Designing a minibinder for a Nocardia oxidoreductase

The target is an SDR family NAD(P)-dependent oxidoreductase from Nocardia, possibly one domain of the full protein. The site comprises a β-strand with neighbouring helices and loops.

Target sequence: MPYLRAQGSGHIINVSSLLGLAAYPTTGGYSATKAAVEGLSDSLTQEVAPFGIKVTVVEPGPFGTEFNSSSAYSAPLTAYDDFREAVNASFATLPNPDPAGVGPALLKVVDADTPPSRIFFGTFPLQVVPQVYAEQVKGWQEWAELSAAAEGRPGVTAPPGACGAGRPST

Starting binder, 86 residues: MSKILILFREKDPKEGVIINASDEEGEIILEALKKYLEKNKIIYKPIEKDGVEGIYKKSKYKLIIIFPKPKTPKDILKIYEEVFKS

Predicted starting complex, target first:
Amino acid sequence: MPYLRAQGSGHIINVSSLLGLAAYPTTGGYSATKAAVEGLSDSLTQEVAPFGIKVTVVEPGPFGTEFNSSSAYSAPLTAYDDFREAVNASFATLPNPDPAGVGPALLKVVDADTPPSRIFFGTFPLQVVPQVYAEQVKGWQEWAELSAAAEGRPGVTAPPGACGAGRPST
Amino acid sequence: MSKILILFREKDPKEGVIINASDEEGEIILEALKKYLEKNKIIYKPIEKDGVEGIYKKSKYKLIIIFPKPKTPKDILKIYEEVFKS
Repeated sequence: MPYLRAQGSGHIINVSSLLGLAAYPTTGGYSATKAAVEGLSDSLTQEVAPFGIKVTVVEPGPFGTEFNSSSAYSAPLTAYDDFREAVNASFATLPNPDPAGVGPALLKVVDADTPPSRIFFGTFPLQVVPQVYAEQVKGWQEWAELSAAAEGRPGVTAPPGACGAGRPST
Repeated sequence: MSKILILFREKDPKEGVIINASDEEGEIILEALKKYLEKNKIIYKPIEKDGVEGIYKKSKYKLIIIFPKPKTPKDILKIYEEVFKS
């Protein structure tokens, strides 16, 4: 990485999806691929930050007919045709904005002095993803005692007077 | 199908932008960007590598690397480094 340090600049934009953060029935394979982009991007961001290289993950919601009519879904199975039809009907009610605003939005990200590490394209992801994450946080907190017990011994936490990060009080 | 487009601003040719866009959502993003650049006559200069081509009004500037699966940060950095070398 010596020549990247000599440059002291650069910007890597990885295109993910709403589906990398909030999976729906029949989207499992696609969502797994996009979740991998999210994880790889988080690691990459930390590795390149010392060199002045920025990373932004673009997370589009639905755009145009290609997103809603494309092969974003898993291949159908005959035994699940009624279920697949119900899922497709639900997706047909999603907003389908014109992608014409994407170009100027992307250039604003590129030109920003402090670009975000993540950005939604479209308004729909912001209506969905915060609720998904709130439920996950709630679940983690509700099961915190079992999570601690998985360390195997009472008092696995730091000695008295040393506060462990994120440990809930009894 | 994964694609990478490297864009450099004419005023800052040493700054690189890698756009790692795979599958159909990536194509929507890249096509929307290309249309906007053409409409506004915004010119970015490519760094030419094997299989790299830029696309603009007066030049082609496009890097197409197909990633059938997500790449590790190390692999992405290696590609970025190779594009800036020459």

All structures and binding outcomes here are computed predictions, not measurements. Substitutions always refer to the binder, and each design is compared with the parent sequence, the best so far. The first parent is the starting binder, which cannot be placed reliably on the target.

1. Is L33→F/Y36→N worth synthesizing for tighter binding? Probably not; predicted binding looks unchanged. In helix 1, the new aromatic F33 lies against target G103, L106 and L107, while the smaller, polar N36 touches target P104 and hydrogen-bonds to the backbone of target G103. These plausible contacts bring no clear advantage.

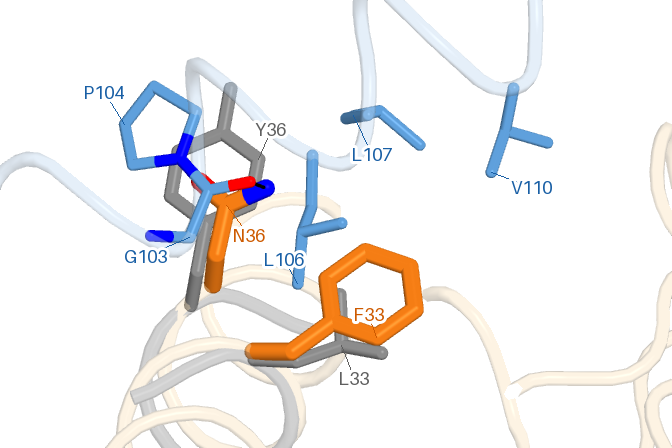
Y36→N/L33→F near target G103, P104, L106 and L107, with old side chains gray, new ones orange and target residues blue. Dashes in these pictures mark polar contacts in a single prediction; only those that persist from model to model count as bonds in the text.

2. Is it true that V17→F/I19→V/K85→E strengthens binding? No, predicted binding is essentially unchanged. The design enlarges one hydrophobic side chain in strand 2, trims another and reverses a charge in helix 2, yet its placement remains uncertain.

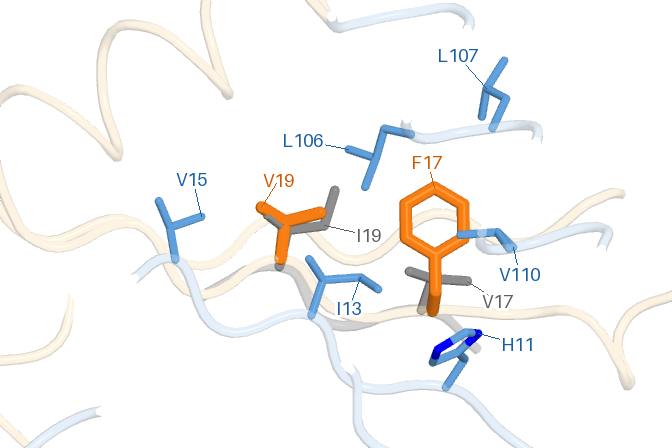
V17→F/I19→V with target H11, I13, V15 and L106.

3. Does I18→L/P73→H/F84→V show enhanced affinity over the parent sequence? No, predicted affinity is comparable. In strand 2, L18 pairs its backbone with target H11 and I13 and rests against target I12. In helix 2, H73 only grazes target L40 and L44, and V84 finds no lasting partner. This much strand pairing seems insufficient.

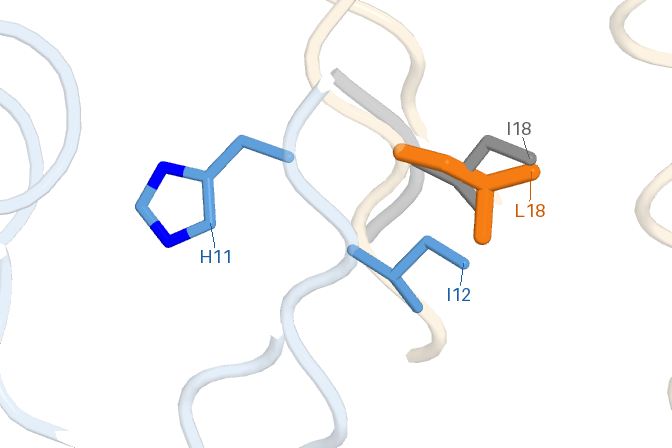
I18→L beside target H11 and I12.

4. Is I76→A/Y80→H expected to enhance or reduce affinity? It is expected to do neither. Both substitutions remove hydrophobic bulk from helix 2, but with neither design reliably docked, their roles cannot be read.

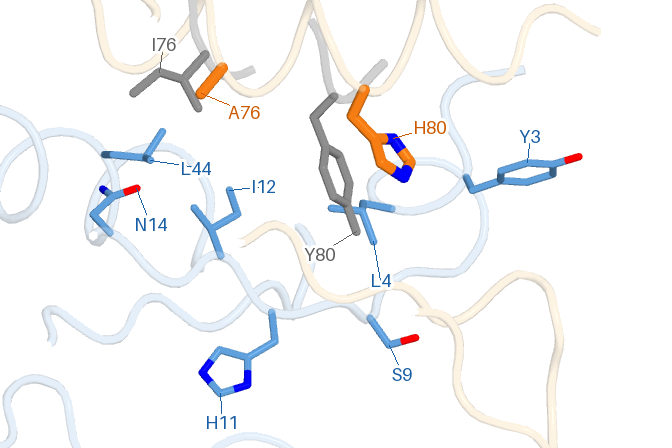
Y80→H/I76→A with target H11, I12, N14 and L44.

5. Could you tell me whether I28→V/E81→D loses or gains affinity? The prediction shows neither gain nor loss. Both side chains become shorter. V28 in helix 1 brushes target F63, E66 and P99, while D81 in helix 2 touches target M1 and P2 and hydrogen-bonds to the former's backbone. A chain terminus is often mobile and may make a poor anchor.

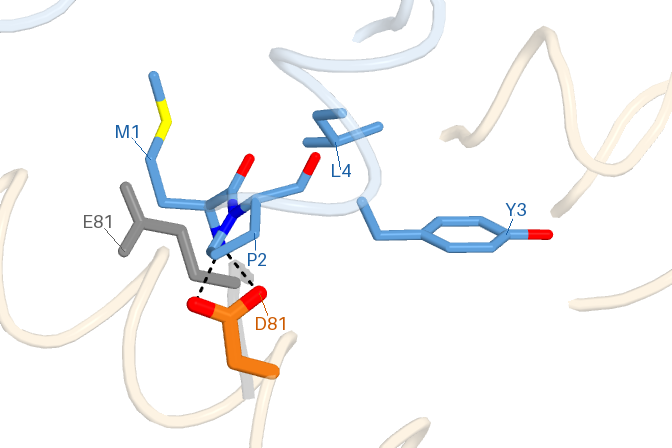
E81→D near target M1, P2, Y3 and L4.

6. What happens when the binder carries L33→K/Y80→S? Predicted binding deteriorates. Helix 1 trades a hydrophobic side chain for a charged one, and helix 2 loses an aromatic ring. Less nonpolar surface may be the cause, but there is no trustworthy pose to confirm it.

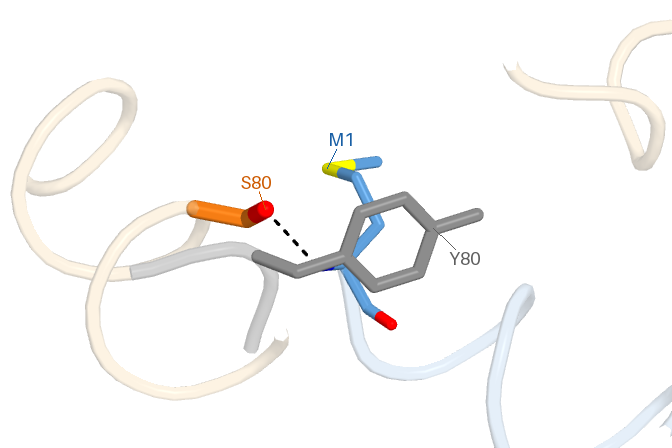
Y80→S near target M1, with the old binder laid onto the new pose.

7. Is Y36→F/L77→V/E82→I worth making for tighter binding? Probably not; computed binding stays about the same. Helix 1 loses a hydroxyl and helix 2 gains two β-branched residues. The binder still has no settled position, so contacts offer no explanation.

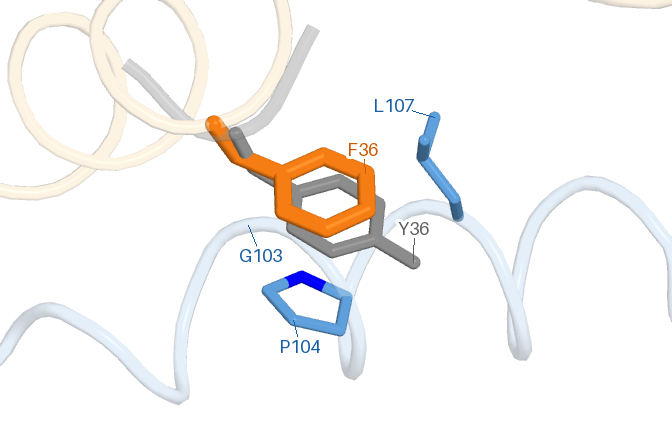
Y36→F with target G103, P104 and L107.

8. Is it true that E15→A/I29→L/E81→K strengthens binding? No, modelled binding is essentially level. A15 in strand 2 touches target S9, and K81 in helix 2 has no consistent contact. L29 in helix 1 nestles among target V15, P60, V102 and F121, a sensible hydrophobic match that yields no overall gain here.

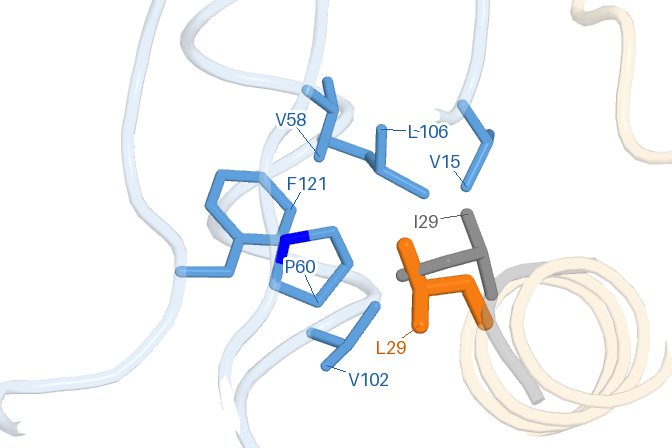
I29→L among target V15, P60, V102 and F121.

9. Does E24→L show enhanced affinity over the parent sequence? No, the predictions are comparable. Leucine replaces an acid in helix 1 and meets target Y30, E66, S70 and Y73. This partly polar patch may offer it little reward.

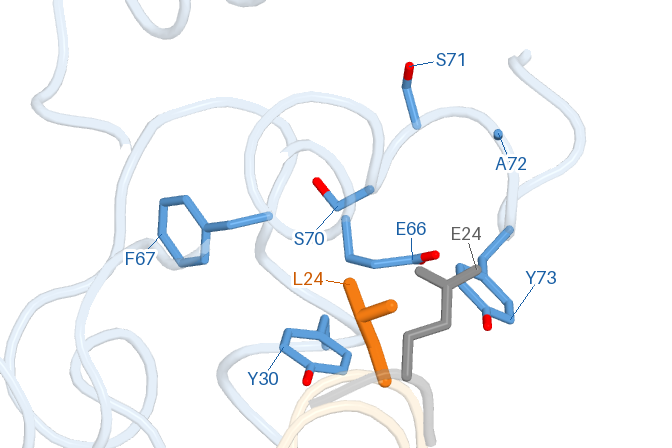
E24→L with target Y30, E66, S70 and Y73.

10. Is G16→L/A32→S expected to enhance or reduce affinity? It is expected to enhance it, and this design becomes the parent sequence. The binder now takes a defined position. L16 in strand 2 pairs its backbone with target H11, and leucine may steady the strand better than flexible glycine. S32 in helix 1 adds a hydroxyl that alanine lacks, hydrogen-bonding to the target backbone at P99, A100 and G103. Either substitution, or both, could be responsible.

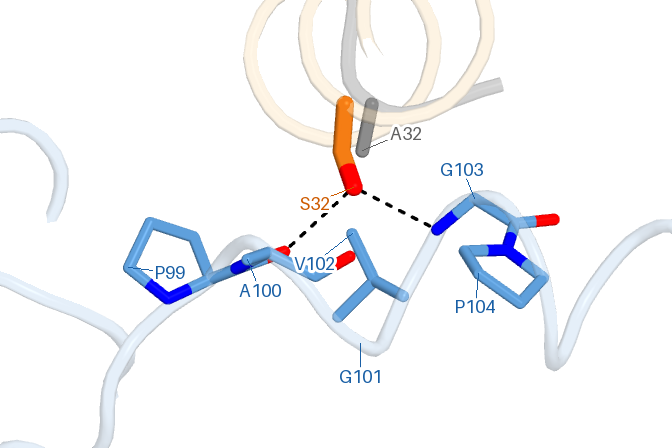
A32→S beside the target stretch from P99 to P104.

11. Could you tell me whether N20→G/E24→L/L37→R loses or gains affinity? It is predicted to lose affinity. G20 keeps strand 2 paired with target I13 and V15, but lacks asparagine's hydrogen bond and close fit to target N14. In helix 1, position 24 moves from target S70 to F67, and R37 gives up leucine's faint contact with target L107. The pose shifts and adds contacts, including a salt bridge from binder E25 to target K34. Losing the asparagine may outweigh them, though it is not tested alone.

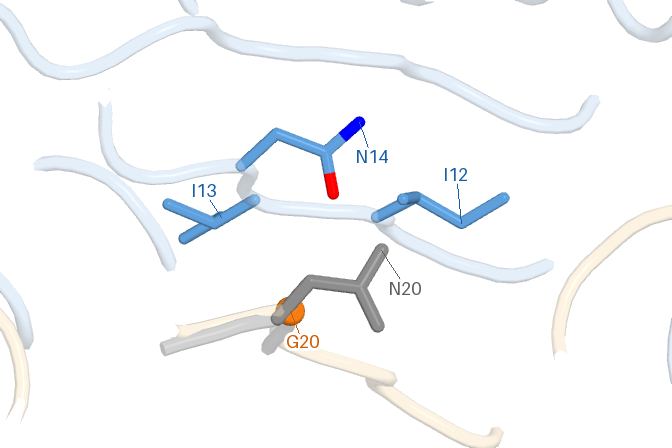
N20→G opposite target I12, I13 and N14.

12. What happens when the binder carries N20→W/S32→M/L37→W? Predicted binding deteriorates sharply, and the defined pose is lost. Bulky side chains replace N20, which bonds to target N14, S32, which bonds to the target backbone, and L37, which skims target L107. Crowding and lost hydrogen bonds are both plausible causes.

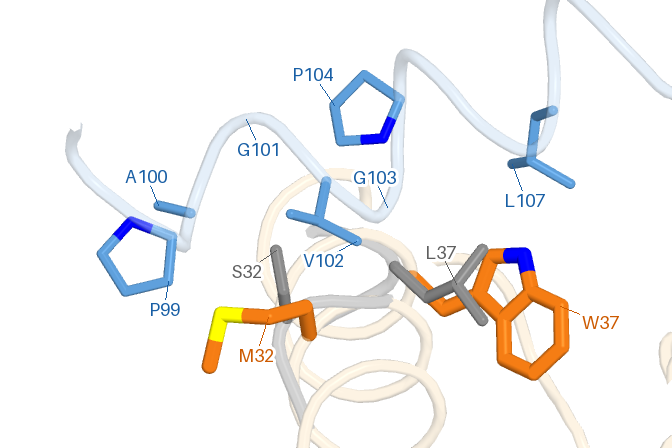
S32→M/L37→W near target P99, A100, G103 and L107.

13. Is I18→Q worth synthesizing for tighter binding? Likely so; predicted binding improves, making this the new parent sequence. Glutamine keeps isoleucine's backbone bonds to target H11 and I13, so local contacts do not explain the gain. The pose shifts: binder E25 drops a hydrogen bond to target S17, settles against target V15 and takes over the salt bridge to target K34 from binder D23. Binder I19 leaves target L106. The benefit may come from this reseating.

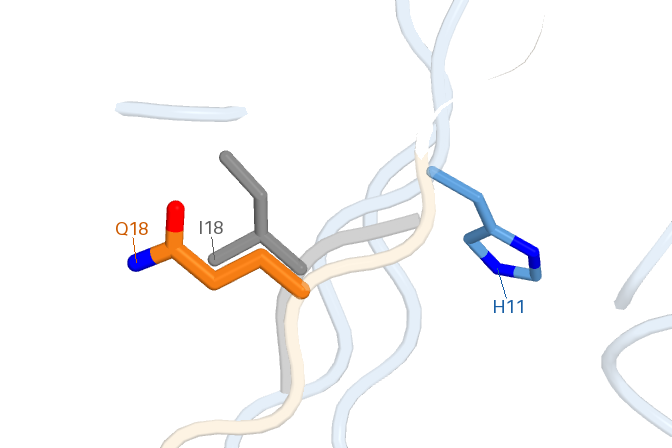
I18→Q beside target H11.

14. Is it true that E15→K/Q18→I/P68→V strengthens binding? Yes, predicted binding improves greatly, and this design becomes the parent sequence. Where E15 only brushes target S9 and K54, K15 lies against target V110 and hydrogen-bonds to its backbone, as suits an amine donor. The restored I18 keeps the same strand pairing, and position 68 in strand 4 still makes no steady contact. As the pose shifts, binder P73, L77 and Y80 in helix 2 meet target A36, L40 and L44 respectively, while binder V17 leaves target H11 and binder I29 leaves target L106. The new hydrophobic packing may drive the gain, but no single substitution can be credited.

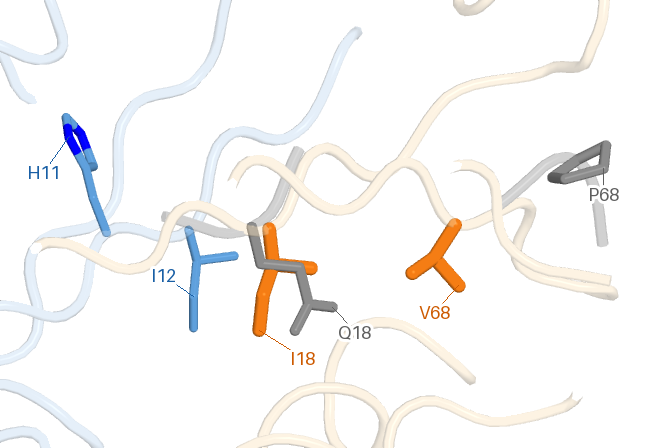
Q18→I/P68→V with target H11 and I12.

15. Does I18→L/A21→G/E81→Q show enhanced affinity over the parent sequence? No, predicted affinity is greatly diminished. L18 preserves the backbone pairing, and position 81 still has no steady partner. In strand 2, G21 lacks alanine's methyl group and now only skims target V15. Binder E25 moves from target V15 to P60 and cedes the target K34 salt bridge to binder D23, which also meets target Y30. Binder L33 leaves target G103. Glycine may loosen the strand and its packing, though the other substitutions could contribute.

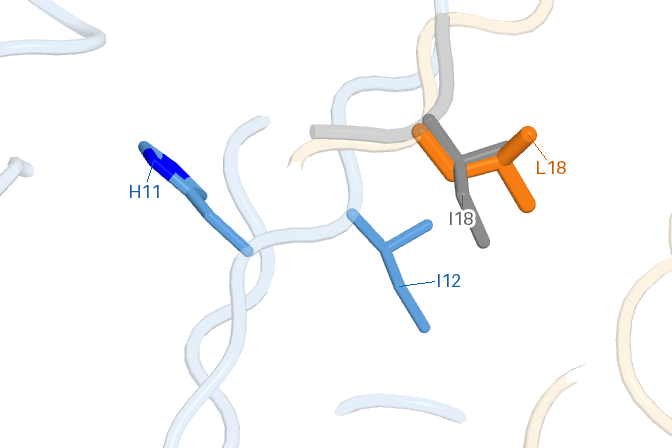
I18→L next to target H11 and I12.

The best design overall is design 14, which carries E15→K/G16→L/A32→S/P68→V relative to the start. Its modelled interface is confident and its predicted binding far better.

Final sequence: MSKILILFREKDPKKLVIINASDEEGEIILESLKKYLEKNKIIYKPIEKDGVEGIYKKSKYKLIIIFVKPKTPKDILKIYEEVFKS

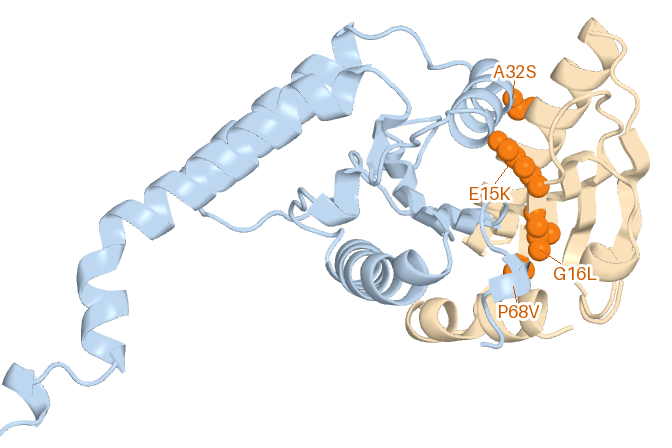
The whole final complex, with the target pale blue, the binder pale orange and side chains that differ from the start as orange spheres.

The predictions favor a binder strand that pairs with the target backbone from S9 to V15, through binder L16, I18 and N20. Along that strand they favor lysine at 15 for target V110, asparagine at 20 for target N14 and alanine at 21 for target V15. Position 18 pairs through its backbone with isoleucine, leucine or glutamine alike.

Flanking this strand, the favored model has a small hydroxyl at binder 32 for the target backbone around P99 to G103. Binder V17, I19, I29, L33 and Y36 cover the nonpolar target surface from V102 to V110. Binder P73, L77, Y80 and F84 supply hydrophobic contacts to target A36, L40, L44, V48 and I53. Salt bridges join binder E25 to target K34 and binder R9 to target D111.

The predictions disfavor designs with glycine at binder 20 or 21, bulky residues at 20, 32 and 37, or lysine at 33 with serine at 80. Each warning comes from combined substitutions, so the individual culprits remain uncertain.